# Mutations in a nanobody against CutA

The target was the divalent-cation tolerance protein CutA from Rhabditomorpha.

Target sequence: MAASLGSVLSRMSNLRIVYVTAPSKDVAVKIARAAVENKVAACVNIIPSVTSVYEWEGKLHEDSEVVMIFKTQEQRVEELYKVVMANHTYEVPAFVSIATDAVSSPYAQWLLDQTK

Starting nanobody, numbered sequentially along the chain: QVQLQESGGGLVQAGGSLTLSCAVSGLFPYRRPMGWFRQAPGKEREFVAAISAKGNATYYTDSVKGRFTISRDNAKNTVFLQMNSLKPEDTAVYYCAAARPPYASELELEERYAYWGQGTQVTVSS

This is the structural model for those sequences.
């Protein structure tokens, strides 16, 4: 019976988490709604406050931003990017796709169904 | 080198309108969020309005909402402030500003801006 417990986690290499930052919750909600409505993401988590620390033109910056975490599949990532770019206020936002190691099997199936 | 030059200021009666323009000369590697600030005599410079790099999001201080509209024409590298229903308390020097990073948030904060114009005077008579 231990072998059947391996089926509770899916180790499909094509499931993706996509990390995108935005300047405000209003921008993030607009993008998230568009992504889900267009079926290029199954779900978007919006983390309401992060501090982004970075250097630009020789100056250290500390900006308040929000983070969007998209759950999707590999074949939708380029379409997700287009939806993000169409709705984003930055000209060149951070957009980072992350491969998953394992996802619970019921959630993985739901994720695929929502992004088919 | 990037330079900002405001124009369109002047004397106007209360209830009147003015359009301020800000010409951006030079090239940024990426388009920047842009803002308008103003400084009345004896007061600190204050935020008026801001517009995102792509022009699809705008922000206003409460006292100008519904009366002022910020816009941009990225092809002409120009930012505008349409000021309607002007009041004597709108009298100030108006400054155009560009954010240092293209990713700037909290655009009401003066420290987000690294490039400033020389200012244009707006005087609203009662």
């Amino acid at each position: 019976m231990a072998a059947s417990l391996g089926s509770v986690l899916s180790r499909m290499s094509n499931l993706r988490i996509v990390y995108v930052t935005a300047p405000s919750k209003d921008v993030a909600v607009k993008i998230a709604r568009a992504a889900v409505e267009n079926k290029v993401a199954a779900c978007v988590n919006i983390i309401p406050s992060v501090t982004s620390v970075y250097e630009w033109e020789g100056k250290l910056h500390e900006d308040s931003e929000v983070v969007m975490i998209f759950k999707t599949q590999e074949q939708r990532v380029e379409e997700l990017y287009k939806v993000v770019m169409a709705n984003h206020t930055y000209e060149v936002p951070a957009f980072v796709s992350i491969a998953t190691d394992a996802v619970s099997s019921p959630y993985a199936q739901w994720l695929l169904d929502q992004t088919k | 080198q990037v330079q900002l030059q405001e124009s369109g200021g002047g004397l106007v009666q209360a209830g009147g309108s003015l359009t301020l323009s800000c010409a951006v000369s030079g090239l940024f590697p990426y388009r920047r969020p842009m803002g308008w600030f103003r400084q009345a005599p004896g007061k600190e410079r204050e935020f008026v309005a801001a517009i995102s790099a792509k022009g699809n999001a705008t922000y206003y201080t409460d006292s100008v909402k519904g009366r002022f509209t910020i816009s941009r024409d990225n092809a002409k590298n120009t930012v505008f402030l349409q000021m309607n229903s002007l009041k004597p308390e709108d009298t100030a020097v108006y400054y155009c500003a560009a954010a240092r990073p293209p990713y700037a948030s909290e655009l009401e904060l003066e420290e987000r801006y690294a490039y400033w114009g020389q200012g244009t005077q707006v005087t609203v008579s009662s």

All structures and mutation effects described here were computed, not measured in experiments.

## Mutant 1

Tyr30 to Phe, Asn56 to Gly and Arg112 to Tyr were together predicted to bind worse than the starting nanobody. In the parent sequence, Tyr30 lay against target Trp56 and Val92, Asn56 hydrogen-bonded to the backbone of target His88, and Arg112 formed a salt bridge with target Asp63. The new side chains could not keep those two polar links, but the mutant gave no reliable model, so the cause remained uncertain.

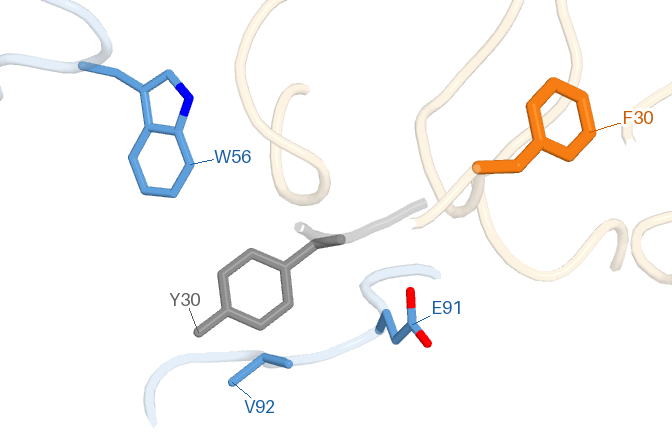
Tyr30 to Phe laid onto the parent's pose near target Trp56, Glu91 and Val92, with the old side chain gray, the new one orange and target residues blue. Dashes in these pictures mark polar contacts in a single prediction; the text counts only contacts that most of the models share.

## Mutant 2

Pairing Tyr30 to Phe with Pro101 to Ser was expected to enhance affinity. Phe30 in CDR1 kept the nonpolar contacts with target Trp56 and Val92. Ser101 in CDR3 left target His61 but still touched target Tyr54 and Trp56, and added a hydrogen bond to Tyr54.

Nearby, binder Arg100 traded its bonds to target Trp56 and Glu57 for bonds to Glu62 and Asp63, and moved clear of the like-charged target Lys59. Binder Tyr103 also reached target Tyr54. Neither mutation could be credited alone, and both entered the parent sequence.

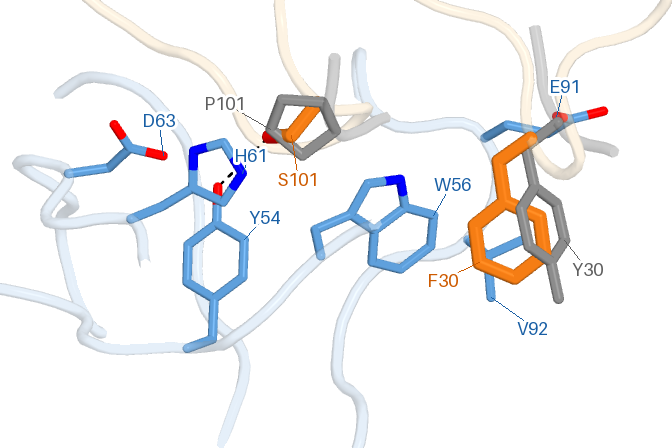
Pro101 to Ser and Tyr30 to Phe with target Tyr54, Trp56, His61 and Val92.

## Mutant 3

Ser105 to Ala came out behind in the prediction. Alanine still touched target Pro23 but had no hydroxyl to hydrogen-bond with the backbone of target Ser64, a likely reason for the decline. Binder Arg100 also lost its bond to the target Glu62 backbone.

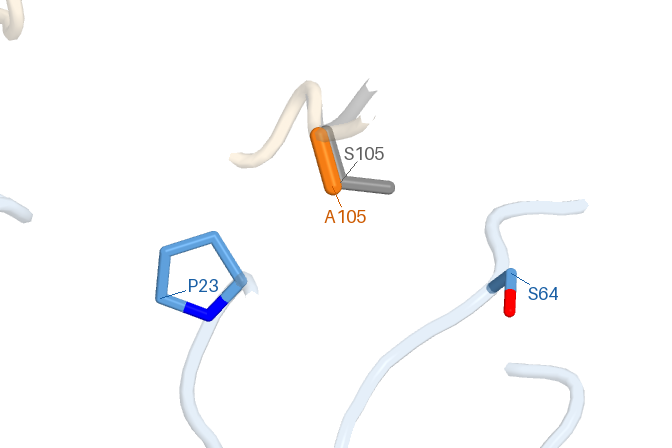
Ser105 to Ala beside target Pro23 and Ser64.

## Mutant 4

With Ser105 changed to Phe, the nanobody was predicted to bind worse. The ring rested on target Asp63 and Ser64, giving up the Pro23 contact and the hydrogen bond to Ser64. Binder Arg100 lost its links to target Glu62 and Asp63 and approached target Lys59 again. Nonpolar bulk seemed a poor substitute for a hydroxyl along this polar strand.

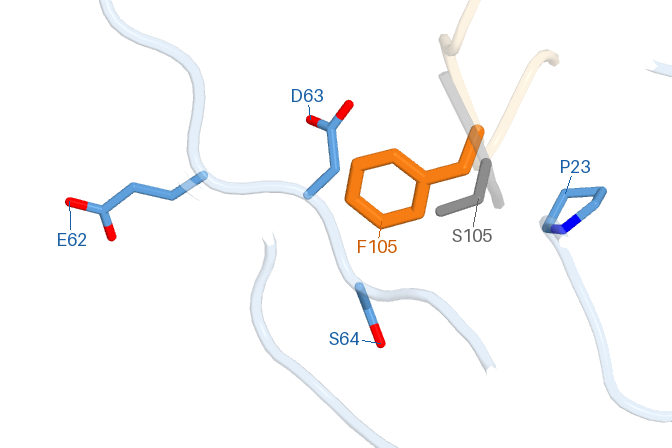
Ser105 to Phe near target Pro23, Asp63 and Ser64.

## Mutant 5

Pro102 to Ser was expected to reduce affinity. Both residues lay against target Trp56, so the contacts did not explain the result. Proline restricts the backbone and may have held CDR3 in a suitable shape.

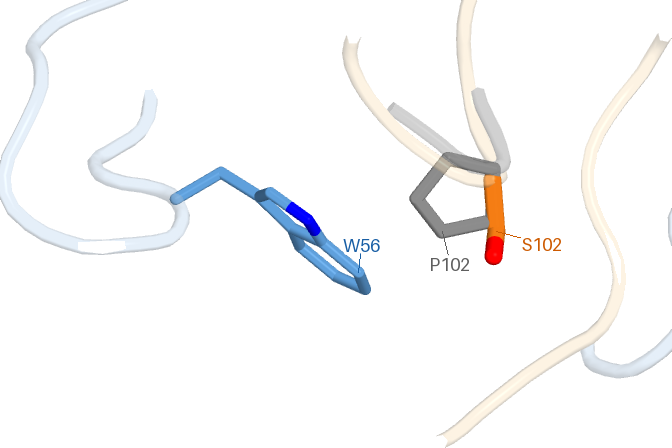
Pro102 to Ser next to target Trp56.

## Mutant 6

The combination of Arg32 to Lys and Ser101 to Ala came out behind in the prediction. Lys32 preserved the salt bridge with target Glu57 and also touched target Trp56. Ala101 packed against target Tyr54, Trp56 and His61 but could not hydrogen-bond to Tyr54, and binder Tyr103 slipped off Trp56. The missing hydroxyl was a plausible cause, although the two mutations were not separated.

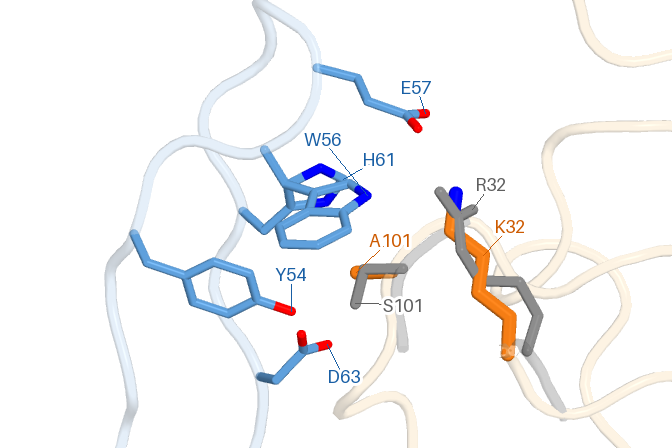
Ser101 to Ala and Arg32 to Lys with target Tyr54, Trp56, Glu57 and His61.

## Mutant 7

Changing Tyr103 to Lys was expected to reduce affinity. The tyrosine had sat among target Tyr54, Trp56 and Tyr90, with hydrogen bonds to Tyr90 and the Val92 backbone. Lysine gained a salt bridge with target Glu65 but lost Trp56 and both hydrogen bonds. This aromatic site apparently gained more from a ring with a polar tip than from a new charge pair.

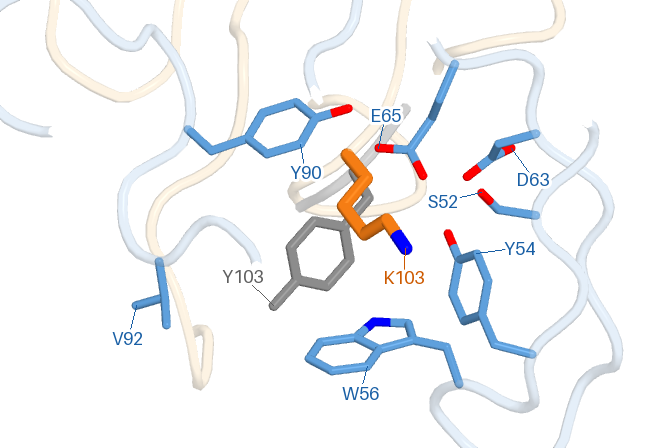
Tyr103 to Lys among target Tyr54, Trp56, Glu65, Tyr90 and Val92.

## Mutant 8

A mutant carrying Ser52 to Tyr, Ser101 to Leu and Ser105 to Gln was predicted to bind far worse. The three serines had respectively touched target Thr89, hydrogen-bonded to target Tyr54 and hydrogen-bonded to the target Ser64 backbone. Larger side chains may have crowded these sites, but no dependable pose emerged to show it.

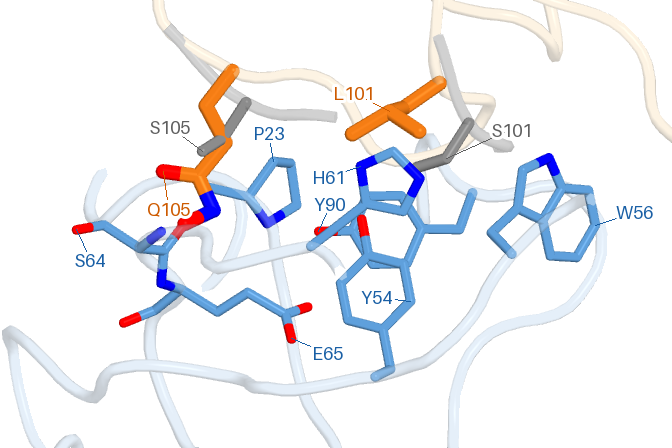
Ser105 to Gln and Ser101 to Leu near target Pro23, Tyr54, Trp56 and Ser64.

## Mutant 9

Pro29 to Lys came out ahead in the prediction. The proline in CDR1 had only grazed target Glu57, whereas lysine lay against target Trp56. Its long hydrocarbon stem could cover part of the indole ring, which may have outweighed the loss of the bond between binder Arg100 and target Glu62. Lys29 was carried forward.

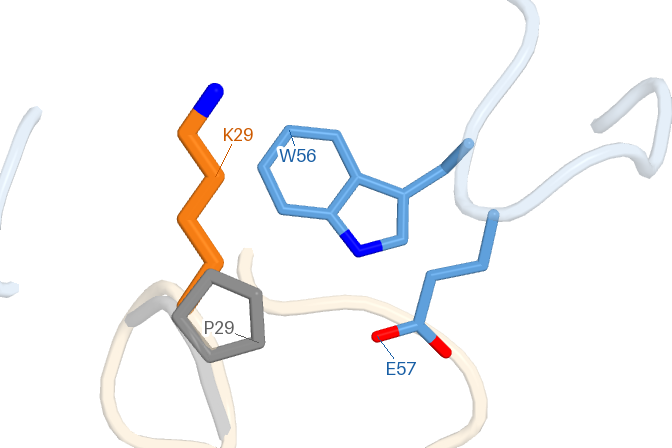
Pro29 to Lys near target Trp56 and Glu57.

## Mutant 10

Phe30 to Tyr together with Ser52 to Thr was predicted to bind worse. Each residue kept its target partners, Trp56 and Val92 for the first and Thr89 for the second. The differences lay in CDR3, where Arg100 lost its salt bridge with target Asp63 and neared target Lys59, and Ser101 left target Trp56. Which mutation caused these shifts was unclear.

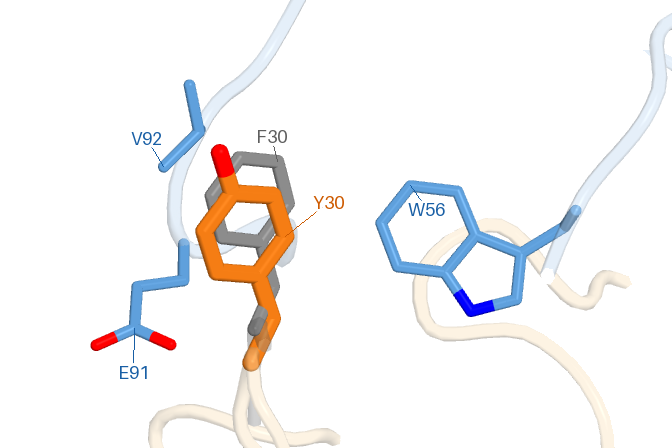
Phe30 to Tyr with target Trp56, Glu91 and Val92.

## Mutant 11

Ser105 to Ala, now made in the parent sequence containing Lys29, was expected to reduce affinity. The contact with target Pro23 remained, and the hydrogen bond to the target Ser64 backbone was the only loss. This pointed more directly than mutant 3 to the value of the hydroxyl.

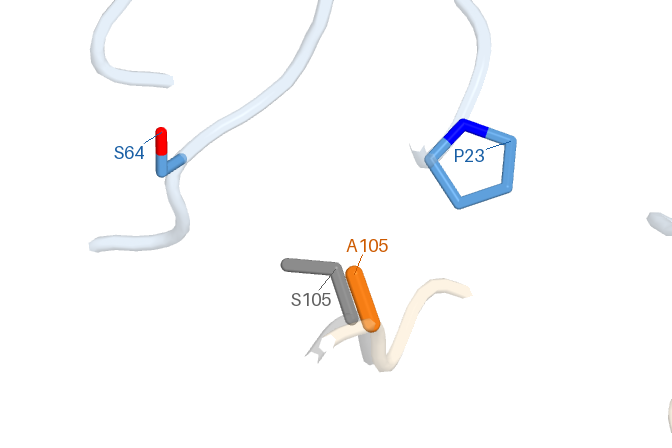
Ser105 to Ala with target Pro23 and Ser64.

## Mutant 12

With Arg100 to Pro, Glu106 to Gly and Glu110 to Pro, all in CDR3, the nanobody was predicted to bind better. Pro100 stayed against target His61 but gave up the salt bridge with target Asp63. Binder Ser105 left target Pro23 and engaged Asp63 through both its backbone and its side chain. Binder Asn56 gained contact with target Thr89, while binder Tyr103 lost its backbone bond to target Tyr90.

Positions 106 and 110 made no lasting target contact before or after, so any contribution was probably indirect, through loop shape or reduced negative charge near an acidic surface. All three mutations joined the parent sequence.

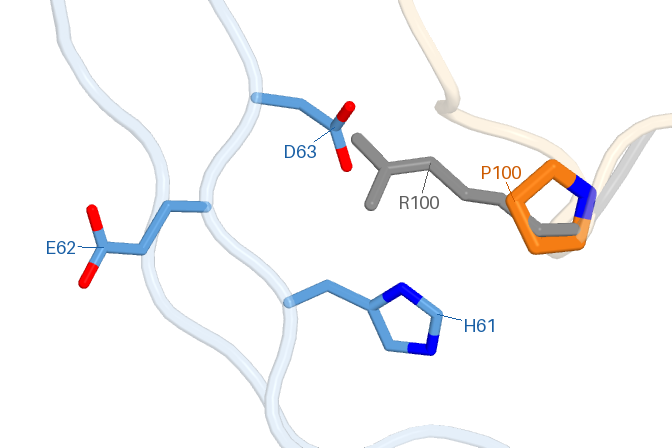
Arg100 to Pro beside target His61, Glu62 and Asp63.

## Mutant 13

Returning Pro100 to Arg came out behind in the prediction. Arginine regained the salt bridge with target Asp63 and hydrogen-bonded to target His61, but binder Ser105 lost both bonds to Asp63 and binder Asn56 left target Thr89. This single mutation showed that Pro100 itself contributed, perhaps by shaping the loop and leaving Asp63 free for Ser105.

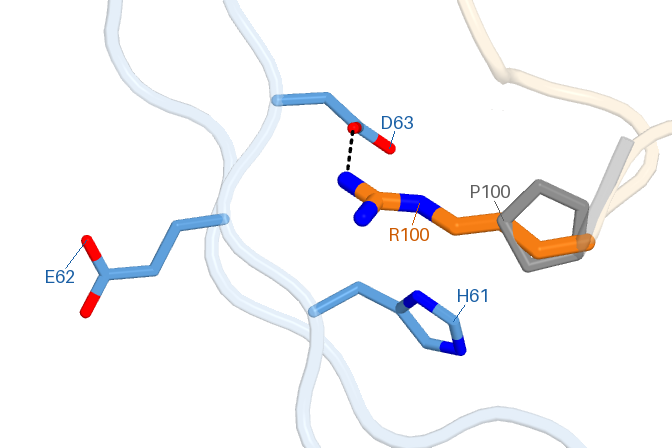
Pro100 to Arg beside target His61, Glu62 and Asp63.

## Mutant 14

Pro102 to Lys combined with Tyr103 to Leu was expected to reduce affinity greatly. Lys102 still touched target Trp56. Leu103 packed against target Tyr54, Glu65 and Tyr90 but lost Trp56 and the hydrogen bond to the Val92 backbone. Binder Lys29, Asn56 and Ser105 also lost contacts, suggesting that replacing the proline and the aromatic ring together unsettled the wider interface.

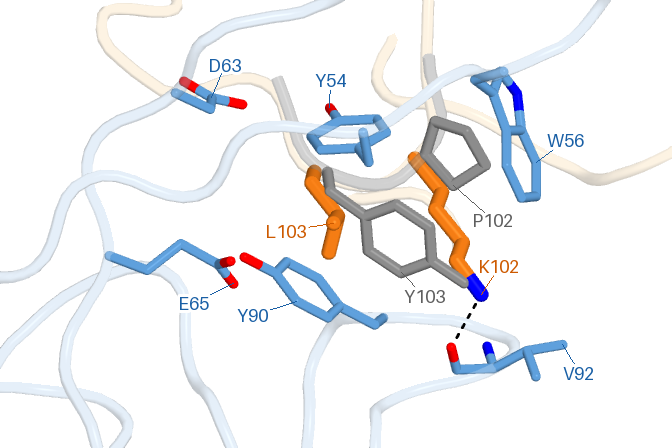
Tyr103 to Leu and Pro102 to Lys with target Tyr54, Trp56, Tyr90 and Val92.

## Mutant 15

Asn56 to Tyr left the predicted affinity about the same. The asparagine in CDR2 had hydrogen-bonded to the target His88 backbone and rested on Thr89, while tyrosine merely brushed target Ala86, His88 and Thr89. Those asparagine contacts therefore seemed dispensable, though the parent sequence kept Asn56.

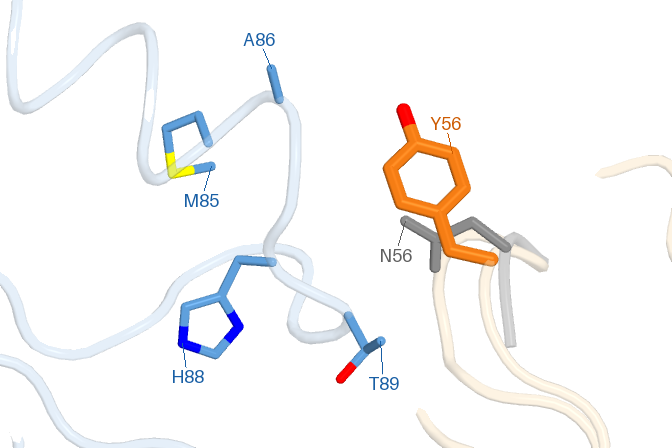
Asn56 to Tyr near target Ala86, His88 and Thr89.

## Mutant 16

The Pro102 to Met mutant was predicted to bind worse. Methionine reached beyond target Trp56 to Tyr90, Glu91 and Val92, but binder Lys29 came away from Trp56. As with serine in mutant 5, the loss of proline's backbone constraint was a possible cause, and broader contact did not make up for it.

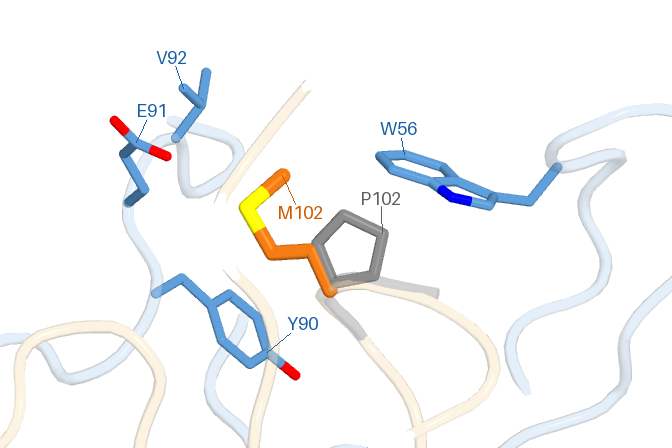
Pro102 to Met among target Trp56, Tyr90, Glu91 and Val92.

## Mutant 17

Arg32 to Lys, Ser52 to Asp and Arg112 to Asn together came out behind in the prediction. Lys32 kept the salt bridge with target Glu57 and Asp52 still touched target Thr89, but neutral Asn112 lost the pairing with target Asp63. Binder Lys54, Asn56 and Tyr103 also lost contacts with target His88, Thr89 and Trp56, respectively. The shift toward negative charge probably suited this acidic surface poorly, though no single mutation could be blamed.

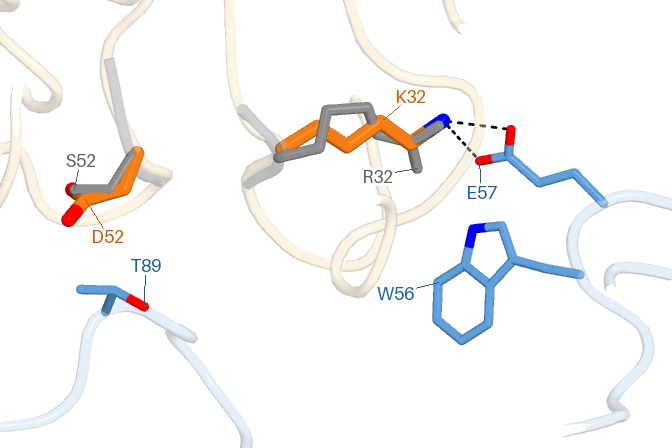
Arg32 to Lys and Ser52 to Asp near target Trp56, Glu57 and Thr89.

## Mutant 18

With Pro100 to Leu, Pro102 to Val and Tyr103 to Leu, the nanobody was predicted to bind far worse. The prolines had rested on target His61 and Trp56, and the tyrosine had filled the target's aromatic site. The complex could not be modelled with confidence, but the result agreed with earlier single mutations at all three positions.

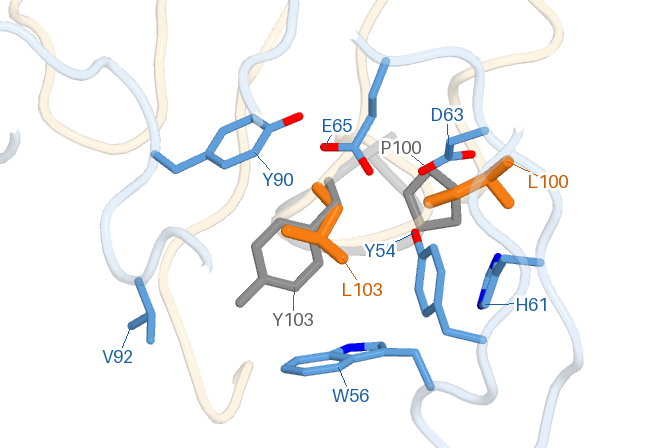
Tyr103 to Leu and Pro100 to Leu near target Tyr54, Trp56, His61 and Tyr90.

## Final design

Mutant 12 was the best overall, with a confidently modelled interface, and was predicted to bind far better than the starting nanobody. It carried Pro29 to Lys, Tyr30 to Phe, Arg100 to Pro, Pro101 to Ser, Glu106 to Gly and Glu110 to Pro.

Final sequence: QVQLQESGGGLVQAGGSLTLSCAVSGLFKFRRPMGWFRQAPGKEREFVAAISAKGNATYYTDSVKGRFTISRDNAKNTVFLQMNSLKPEDTAVYYCAAAPSPYASGLELPERYAYWGQGTQVTVSS

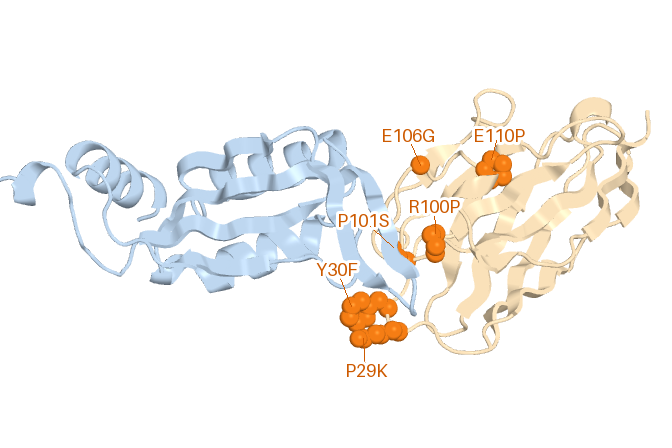
The whole final complex, with the target pale blue, the binder pale orange and side chains that differ from the start as orange spheres.

## What the predictions favored

The predictions favored covering the target's aromatic patch of Tyr54, Trp56 and Tyr90. Binder Lys29, Phe30, Ser101, Pro102 and Tyr103 surrounded Trp56. Position 103 did best with tyrosine, offering both a ring and a hydroxyl, and positions 100 and 102 with proline. Small hydrogen-bonding side chains suited position 105, facing target Asp63 and Ser64, and probably position 101, facing target Tyr54.

Around this patch, the best model paired binder Arg31, Arg32 and Arg112 with target Glu91, Glu57 and Asp63, respectively, while binder Lys54 bonded to the backbone of target Met85 and His88. These residues were never mutated singly, so their individual importance remained uncertain. Binder position 56 tolerated tyrosine.

The predictions argued against replacing Tyr103 or the prolines at 100 and 102, removing the Ser105 hydroxyl, or enlarging several interface serines at once. An added salt bridge or wider packing did not pay off when it cost the loop its shape or its existing hydrogen bonds.